Biochemist: The target is a GGDEF domain-containing protein from Vibrionaceae.

Target sequence: HHDSLTGLVNRAAFQSQASETLSQCLKAGREVCLIYLDLDSFKFINDEYGHAAGDKTLQHVASVMQRVFGSKALLARLGGDEFAILLSSQEHMQDPEHFASSLIQLIQDPIEIRPDVFHQVTTSIGGCYAKEANCTLDELMHQADMAMYEAKRSGKNQYFFIQ

Starting minibinder: MTIEELLARLAELVDEVDRALRAGDARRFDEAVARVYAFMMRQHRRPTTEDEKRRYLALWFRLRALQKQ

Backbone model:
């Protein structure tokens, strides 16, 4: 149920757990937020520096996600360079954009890919909210995907939230 | 436009993404993808029935699959 490289929840576990959390929260009248991110130019990193550097980059992103969100968020790697975060705690829901801003800043920290060799990656982030009891995870993921595309289209290395 | 017209137009746009991919034309592919997202973002009318929602999401899933190739 976990991605072996990053230790984050894998795609299948995310689908199951996020759907359950979404349903429970919406039935209780609580809002949730889904955040999608992907890495800008991840293919270039693999091509230029090799797959070991790509793997270190993915581990860096997962580490930042864990530092920013802690254990009360559902953190997943969906595959390749795509990650998802489901927020439902009171702490996180006070200002989800603040956490997206923290991701933007911290993911840019230099990554040591070999002794004394550093590189840097940026991310594009899409976010969306669910309040309506009939909202499904697939619909929420679609909205987050559209938001993430807008962040990429508008220049990358930024976030965009719908509603 | 009606929801049937919306679904038909979206399918045409996704078909163009598929054609550009099969042609190996990266610029055409990127432009086709951009047109799909622009269309989806501009829509004020939303699918309301379960059949309409399923058909809409199936087109989005198809778009995502084409982008993963």
């Amino acid at each position: 149920h976990h991605d072996s490289l990053t230790g984050l929840v894998n795609r299948a576990a995310f689908q199951s757990q996020a759907s359950e959390t979404l349903s429970q929260c919406l039935k209780a009248g609580r809002e949730v937020c889904l955040i999608y991110l992907d890495l800008d130019s991840f293919k270039f990193i693999n091509d230029e520096y090799g797959h070991a550097a790509g793997d270190k980059t993915l581990q860096h992103v997962a580490s930042v996600m864990q530092r920013v969100f802690g254990s009360k968020a559902l953190l997943a790697r969906l595959g390749g360079d795509e990650f998802a975060i489901l927020l439902s705690s009171q702490e996180h829901m006070q200002d989800p954009e603040h956490f997206a801003s923290s991701l933007i800043q911290l993911i840019q920290d230099p990554i040591e890919i070999r002794p004394d060799v550093f590189h840097q990656v940026t991310t594009s982030i899409g976010g969306c909210y669910a309040k309506e009891a009939n909202c499904t995870l697939d619909e929420l993921m679609h909205q987050a995907d559209m938001a993430m595309y807008e962040a990429k289209r508008s220049g990358k290395n930024q976030y965009f939230f719908i509603q | 436009m009606t929801i049937e017209e919306l679904l038909a137009r979206l399918a045409e746009l996704v078909d163009e993404v598929d054609r550009a991919l099969r042609a190996g034309d990266a610029r055409r592919f990127d432009e086709a993808v951009a047109r799909v997202y622009a269309f989806m973002m501009r829509q004020h009318r939303r699918p309301t029935t379960e059949d309409e929602k399923r058909r809409y999401l199936a087109l989005w899933f198809r778009l995502r699959a084409l982008q993963k190739q």

Structural biologist: Every structure and outcome here comes from a prediction model, and none reflects a laboratory measurement.

Biochemist: The first mutant of the binder is Val33Leu + Tyr37Phe + Phe61Glu. How does it fare?

Structural biologist: It is a far poorer predicted binder, with no reliable placement on the target. In the starting design, our baseline, Val33 grazes the target's Tyr149, while Tyr37 rests against Asp145, Met146 and Tyr149 and hydrogen-bonds to Asp145. Phenylalanine lacks the hydroxyl for that bond. Glutamate at 61, in helix 3, would also put negative charge beside the target's Asp138. Either could contribute.

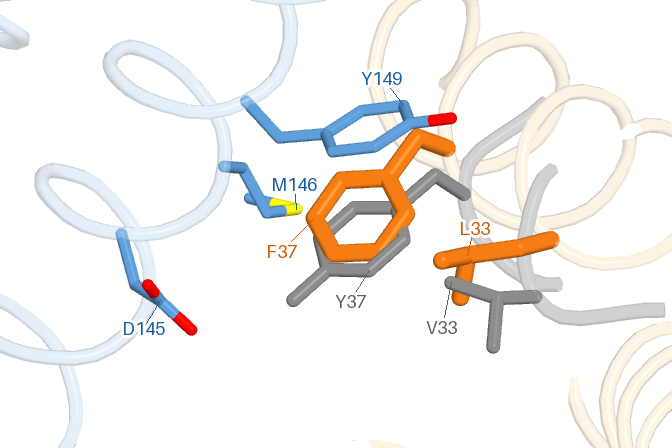
Tyr37Phe and Val33Leu near target Asp145, Met146 and Tyr149, with old side chains gray, new ones orange and target residues blue. These views use one predicted model apiece and draw its polar contacts as dashes; the text goes by what most predictions agree on, which may be fewer bonds.

Biochemist: What about Met41Phe + Leu57Ala + Lys68Leu?

Structural biologist: That is predicted to impair binding severely. Phe41 still meets the target's Met146, and Leu68 gains contact with its Gly79 and Glu82. But Ala57 no longer reaches the target's Asp138 and His142 as leucine does, so lost packing is a plausible cause.

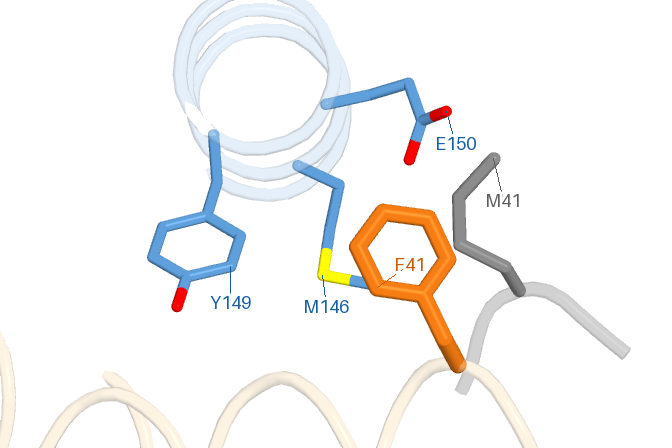
Met41Phe beside target Met146, Tyr149 and Glu150.

Biochemist: And Val33Phe + Met40Gln + Phe61Leu?

Structural biologist: It is far inferior by the score, and its docking is uncertain. Baseline Met40, in helix 2, lies against the target's His142 and Met146. Glutamine makes that spot more polar, while position 33 grows and 61 loses its ring. I can't separate those effects.

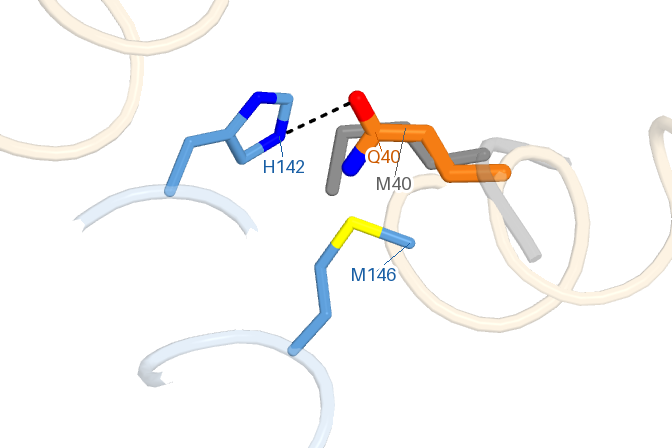
Met40Gln with target His142 and Met146.

Biochemist: What does Met40Leu + Tyr56Phe do?

Structural biologist: It is predicted to impair binding greatly, leaving no trustworthy complex. Both original side chains touch the target's His142, and Tyr56 hydrogen-bonds to it. The swaps look conservative, but branched leucine may fit less well than flexible methionine, and phenylalanine cannot make that bond.

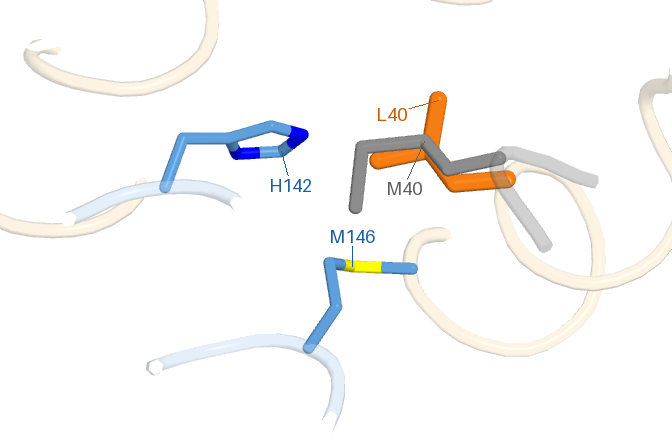
Met40Leu next to target His142 and Met146.

Biochemist: Next is Met40Gln + Gln43Asn.

Structural biologist: It is about level by the score, so the baseline stays. Gln40 keeps contact with the target's Met146 and hydrogen-bonds to His142, while the binder's Tyr56 loses its own bond to that histidine, perhaps an even trade. Position 43 stays off the target, and the binder's Met41 picks up target Phe160. Glutamine can evidently fit at 40, so the earlier loss with it probably involves the accompanying mutations.

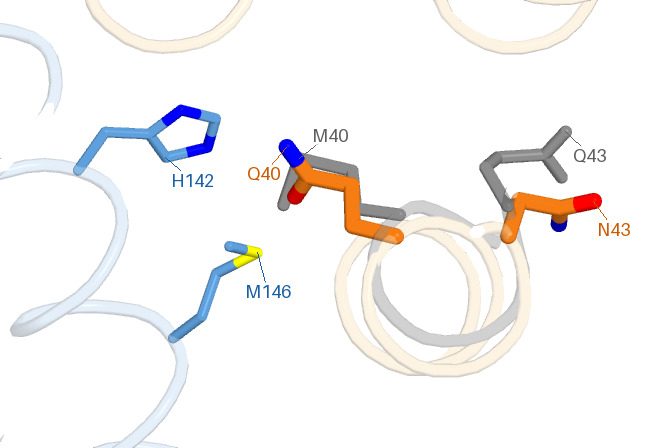
Met40Gln and Gln43Asn, shown with target His142 and Met146.

Biochemist: How does Val33Phe + Met40Trp + Arg64Glu compare?

Structural biologist: It is a much poorer predicted binder, and the model cannot settle where it sits. Baseline Arg64, in helix 3, forms salt bridges with the target's Glu82 and Asp145, which glutamate would be expected to repel. The large rings at 33 and 40 might also crowd the interface.

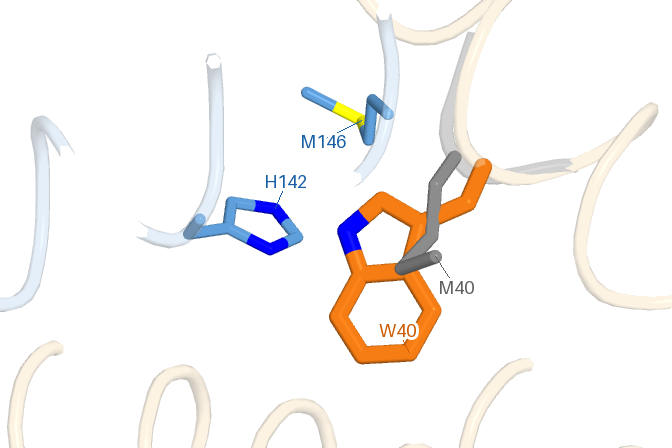
Met40Trp overlaid on the baseline pose, with target His142 and Met146.

Biochemist: What happens with Asp30Glu + Arg42Glu + Phe61Lys?

Structural biologist: This mutant is predicted to improve binding and becomes the baseline. Phe61 only leans on the target's Asp138, whereas Lys61 keeps that contact and adds a salt bridge, a natural match for a carboxylate. The binder's Tyr56 loses its hydrogen bond to target His142. Positions 30 and 42 have no persistent target contact before or after, so lysine is the likeliest contributor, though it isn't tested alone.

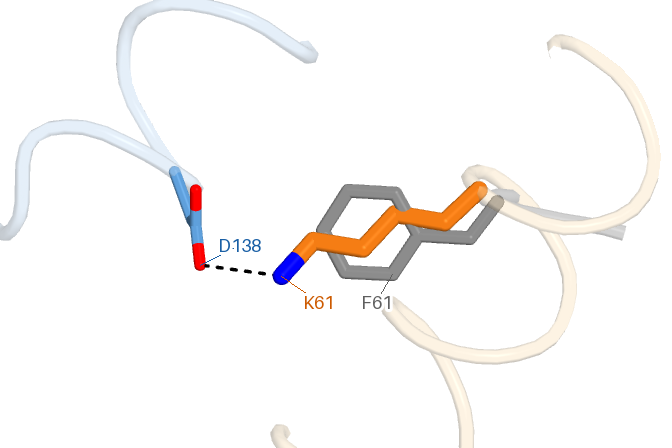
Phe61Lys beside target Asp138.

Biochemist: From there, what about Tyr37Ile + Trp60Tyr?

Structural biologist: It is far inferior by the score, with no dependable binding position. Trp60, in helix 3, covers the target's Met141, His142 and Asp145 and, like Tyr37, hydrogen-bonds to Asp145. Isoleucine has neither ring nor donor, and tyrosine is smaller than tryptophan, with its donor placed differently. Together they probably disrupt the fit around that aspartate.

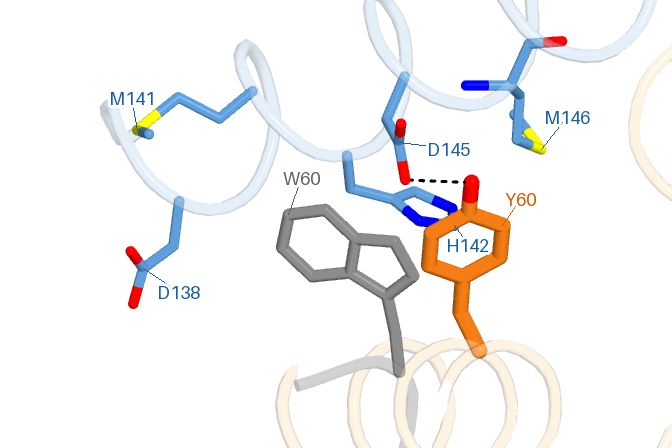
Trp60Tyr among target Asp138, Met141, His142, Asp145 and Met146.

Biochemist: And Lys61Phe + Arg64Asn?

Structural biologist: The pair makes a much poorer predicted binder. Restored Phe61 touches the target's Asp138 without a salt bridge, and short, neutral Asn64 gives up arginine's pairing with Glu82 and Asp145. This acidic surface appears to favor long, positive side chains.

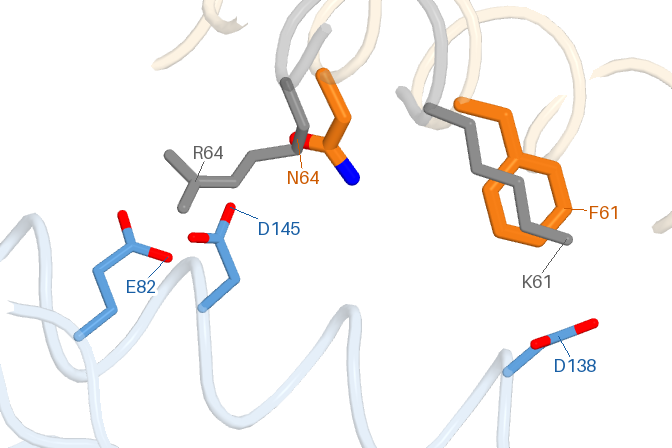
Arg64Asn and Lys61Phe with target Glu82, Asp138 and Asp145.

Biochemist: Where does Gln43His + Lys68Arg land?

Structural biologist: It is superior by the score, and both mutations carry forward into a new baseline. Their own contacts don't explain why. His43 has no lasting target contact, and position 68 trades the salt bridge lysine makes with target Glu82 in the preceding baseline for a place near the like-charged Arg11. Elsewhere, the binder's loop residue His44 gains contact with target Met146 and Tyr56 regains its bond to His142, although Leu57 and Arg64 lose some packing. The benefit may be indirect.

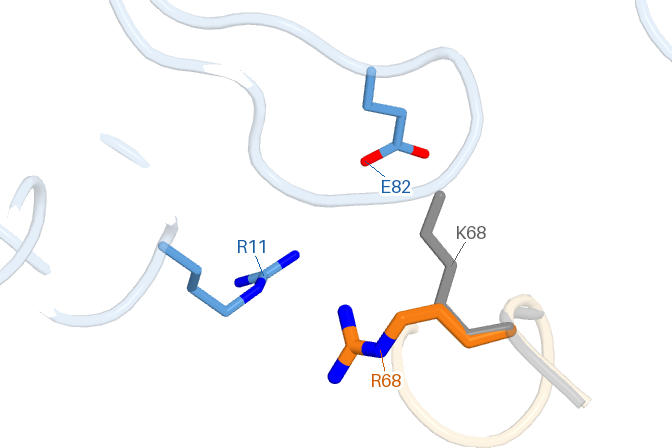
Lys68Arg with target Arg11 and Glu82.

Biochemist: Then comes Tyr37Phe + Arg68Trp.

Structural biologist: That is predicted to impair binding sharply. Trp68 removes the like-charge pairing, lies against the target's Arg11 and Leu78, and hydrogen-bonds to Glu82. Phe37, however, loses the hydrogen bond to target Asp145 and the contact with Met146, and neighboring contacts rearrange. Both mutants with Phe37 fare badly, which suggests the hydroxyl matters without isolating it.

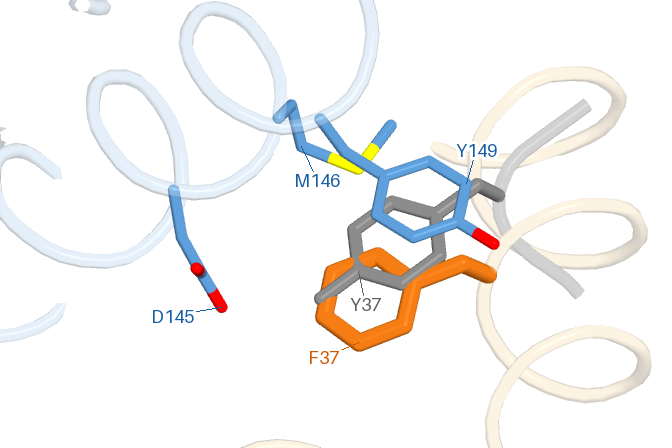
Tyr37Phe against target Asp145, Met146 and Tyr149.

Biochemist: What of Ala34Gly + Met40Ala + Leu57Arg?

Structural biologist: By the score it is greatly inferior, and no convincing complex emerges. Ala34 only brushes the target's Tyr149, but glycine can destabilize a helix. Alanine at 40 would leave a gap by the target's His142 and Met146, and arginine may not reproduce Leu57's fit against Asp138 and His142.

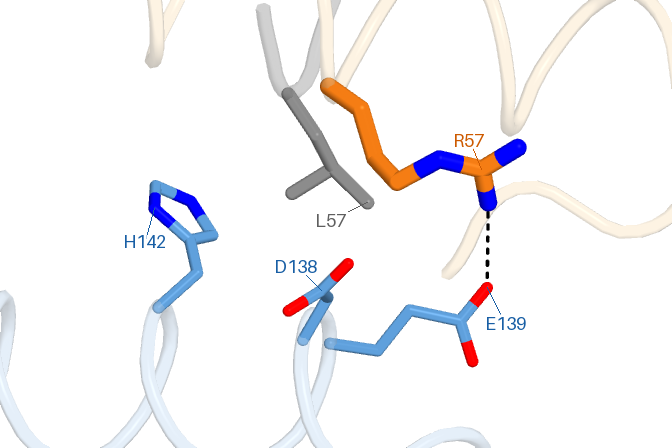
Leu57Arg near target Asp138, Glu139 and His142.

Biochemist: How about His44Gln + Lys53Asn + Trp60Ser?

Structural biologist: It is a poorer predicted binder, and it shifts on the target. Gln44 loses histidine's contacts with the target's Gln143 and Met146, and Asn53 lacks lysine's salt bridge to Glu139. Ser60 hydrogen-bonds to target His142 but no longer reaches Met141 or Asp145. The binder's Arg64 also parts from target Glu82. A small polar group seems a poor replacement for a broad ring, though any of these mutations could contribute.

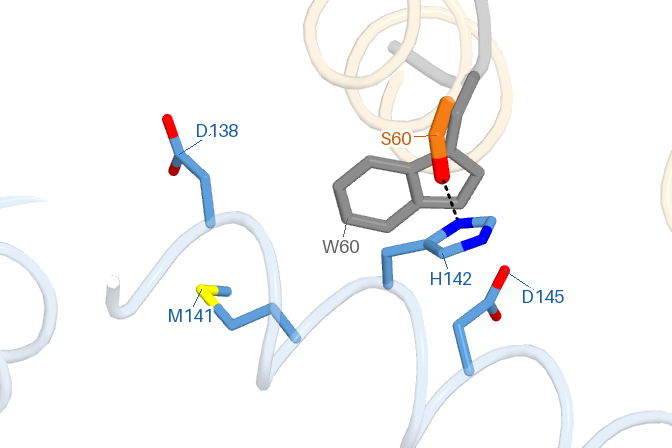
Trp60Ser with target Asp138, Met141, His142 and Asp145.

Biochemist: And Tyr37Ala + Met40Val + Arg68Glu?

Structural biologist: This one is far inferior by the score, and its placement is unresolved. Glutamate might suit the target's Arg11, but it could also repel Glu82. Meanwhile, shrinking binder positions 37 and 40 presumably strips away much of the packing around target Met146.

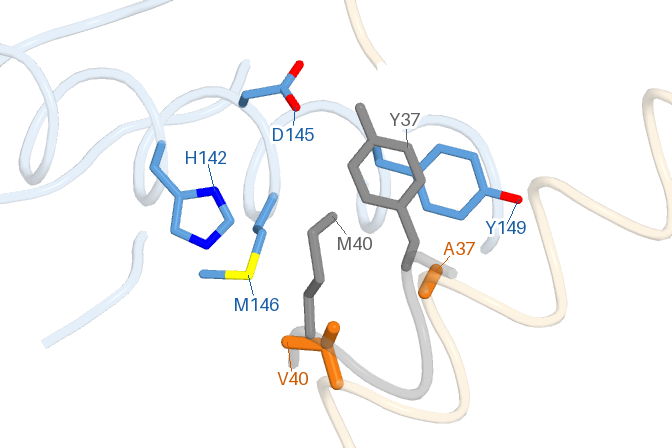
Tyr37Ala and Met40Val overlaid on the baseline pose, with target His142, Asp145, Met146 and Tyr149.

Biochemist: What does Tyr37Lys + Tyr56His + Arg64Asn give?

Structural biologist: A far poorer predicted binder, with no credible docked arrangement. Lysine could in principle pair with the target's Asp145, but it offers no ring for Met146 and Tyr149. His56 is shorter than the tyrosine that reaches target His142, and Asn64 removes the charge facing Glu82 and Asp145.

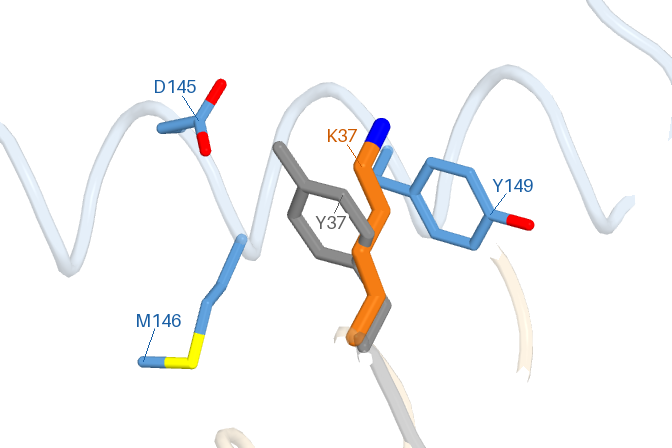
Tyr37Lys overlaid on the baseline pose, with target Asp145, Met146 and Tyr149.

Biochemist: Next, Arg45Val + Tyr56Leu?

Structural biologist: It is predicted to impair binding substantially. Leu56 still touches the target's His142 but cannot hydrogen-bond to it. Val45, in the loop, loses arginine's glancing contacts with target Gln143, Ile162 and Gln163, and neighboring His44 comes away from target Met146. An earlier mutant improves by the score despite losing the Tyr56 bond, so that loss is unlikely to be the whole explanation.

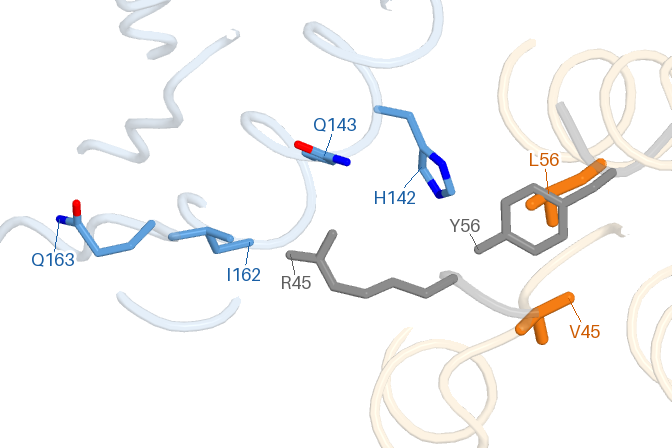
Tyr56Leu and Arg45Val with target His142, Gln143, Ile162 and Gln163.

Biochemist: And Leu57Lys + Lys61Glu + Arg64Gln?

Structural biologist: It is much inferior by the score. Lys57 forms a salt bridge with the target's Asp138 but gives up leucine's packing there and on His142. Glu61 loses its hold on Asp138, and Gln64 only skims Asp145, with no bridge to it or Glu82. The new ion pair apparently cannot offset those losses.

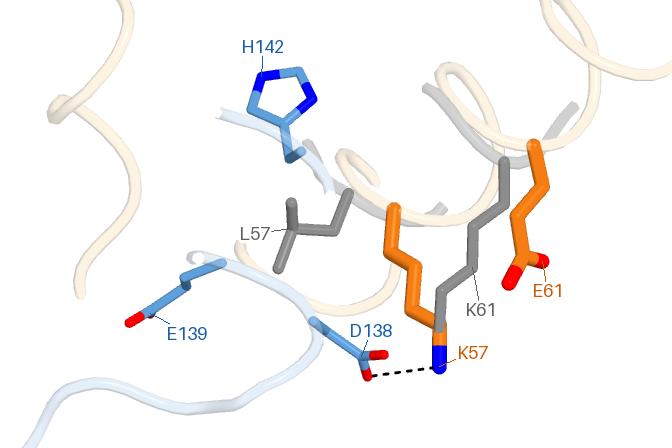
Leu57Lys and Lys61Glu near target Asp138, Glu139 and His142.

Biochemist: Which design is best overall?

Structural biologist: The one carrying Asp30Glu + Arg42Glu + Gln43His + Phe61Lys + Lys68Arg. It is a far better predicted binder than the start, with a confidently modelled interface.

Final sequence: MTIEELLARLAELVDEVDRALRAGDARRFEEAVARVYAFMMEHHRRPTTEDEKRRYLALWKRLRALQRQ

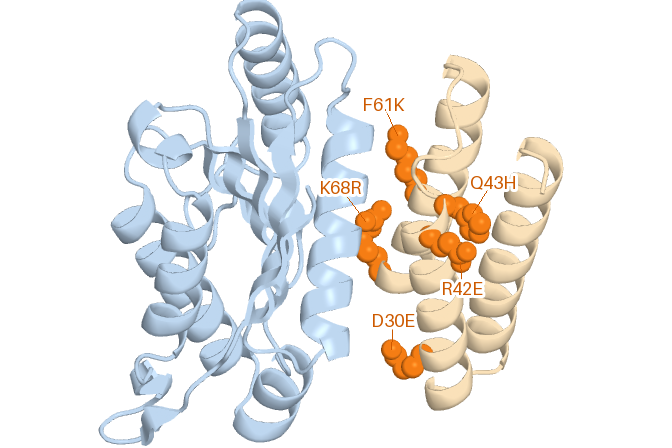
The whole final complex, with the target pale blue, the binder pale orange and side chains that differ from the start as orange spheres.

Biochemist: So what does this target want from a binder?

Structural biologist: The predictions favor close packing along the target's helix from Asp138 to Tyr149, with positive charges facing its acidic residues. The binder's Tyr37 and Trp60 supply broad rings that also hydrogen-bond to target Asp145. Met40, Tyr56 and Leu57 surround the target's His142, while Met41 and His44 add cover on its Met146. Position 40 seems to suit a long, flexible side chain, methionine or possibly glutamine. For charge, the binder's Lys53 pairs with target Glu139, Lys61 with Asp138, and Arg64 with Glu82 and Asp145.

The predictions disfavor mutants that replace those rings, shrink positions 40 or 57, put acid at 61 or 64, or neutralize 64. Extra contacts at 68 do not make up for accompanying losses. Since the mutations all come in combinations, each individual preference remains an inference.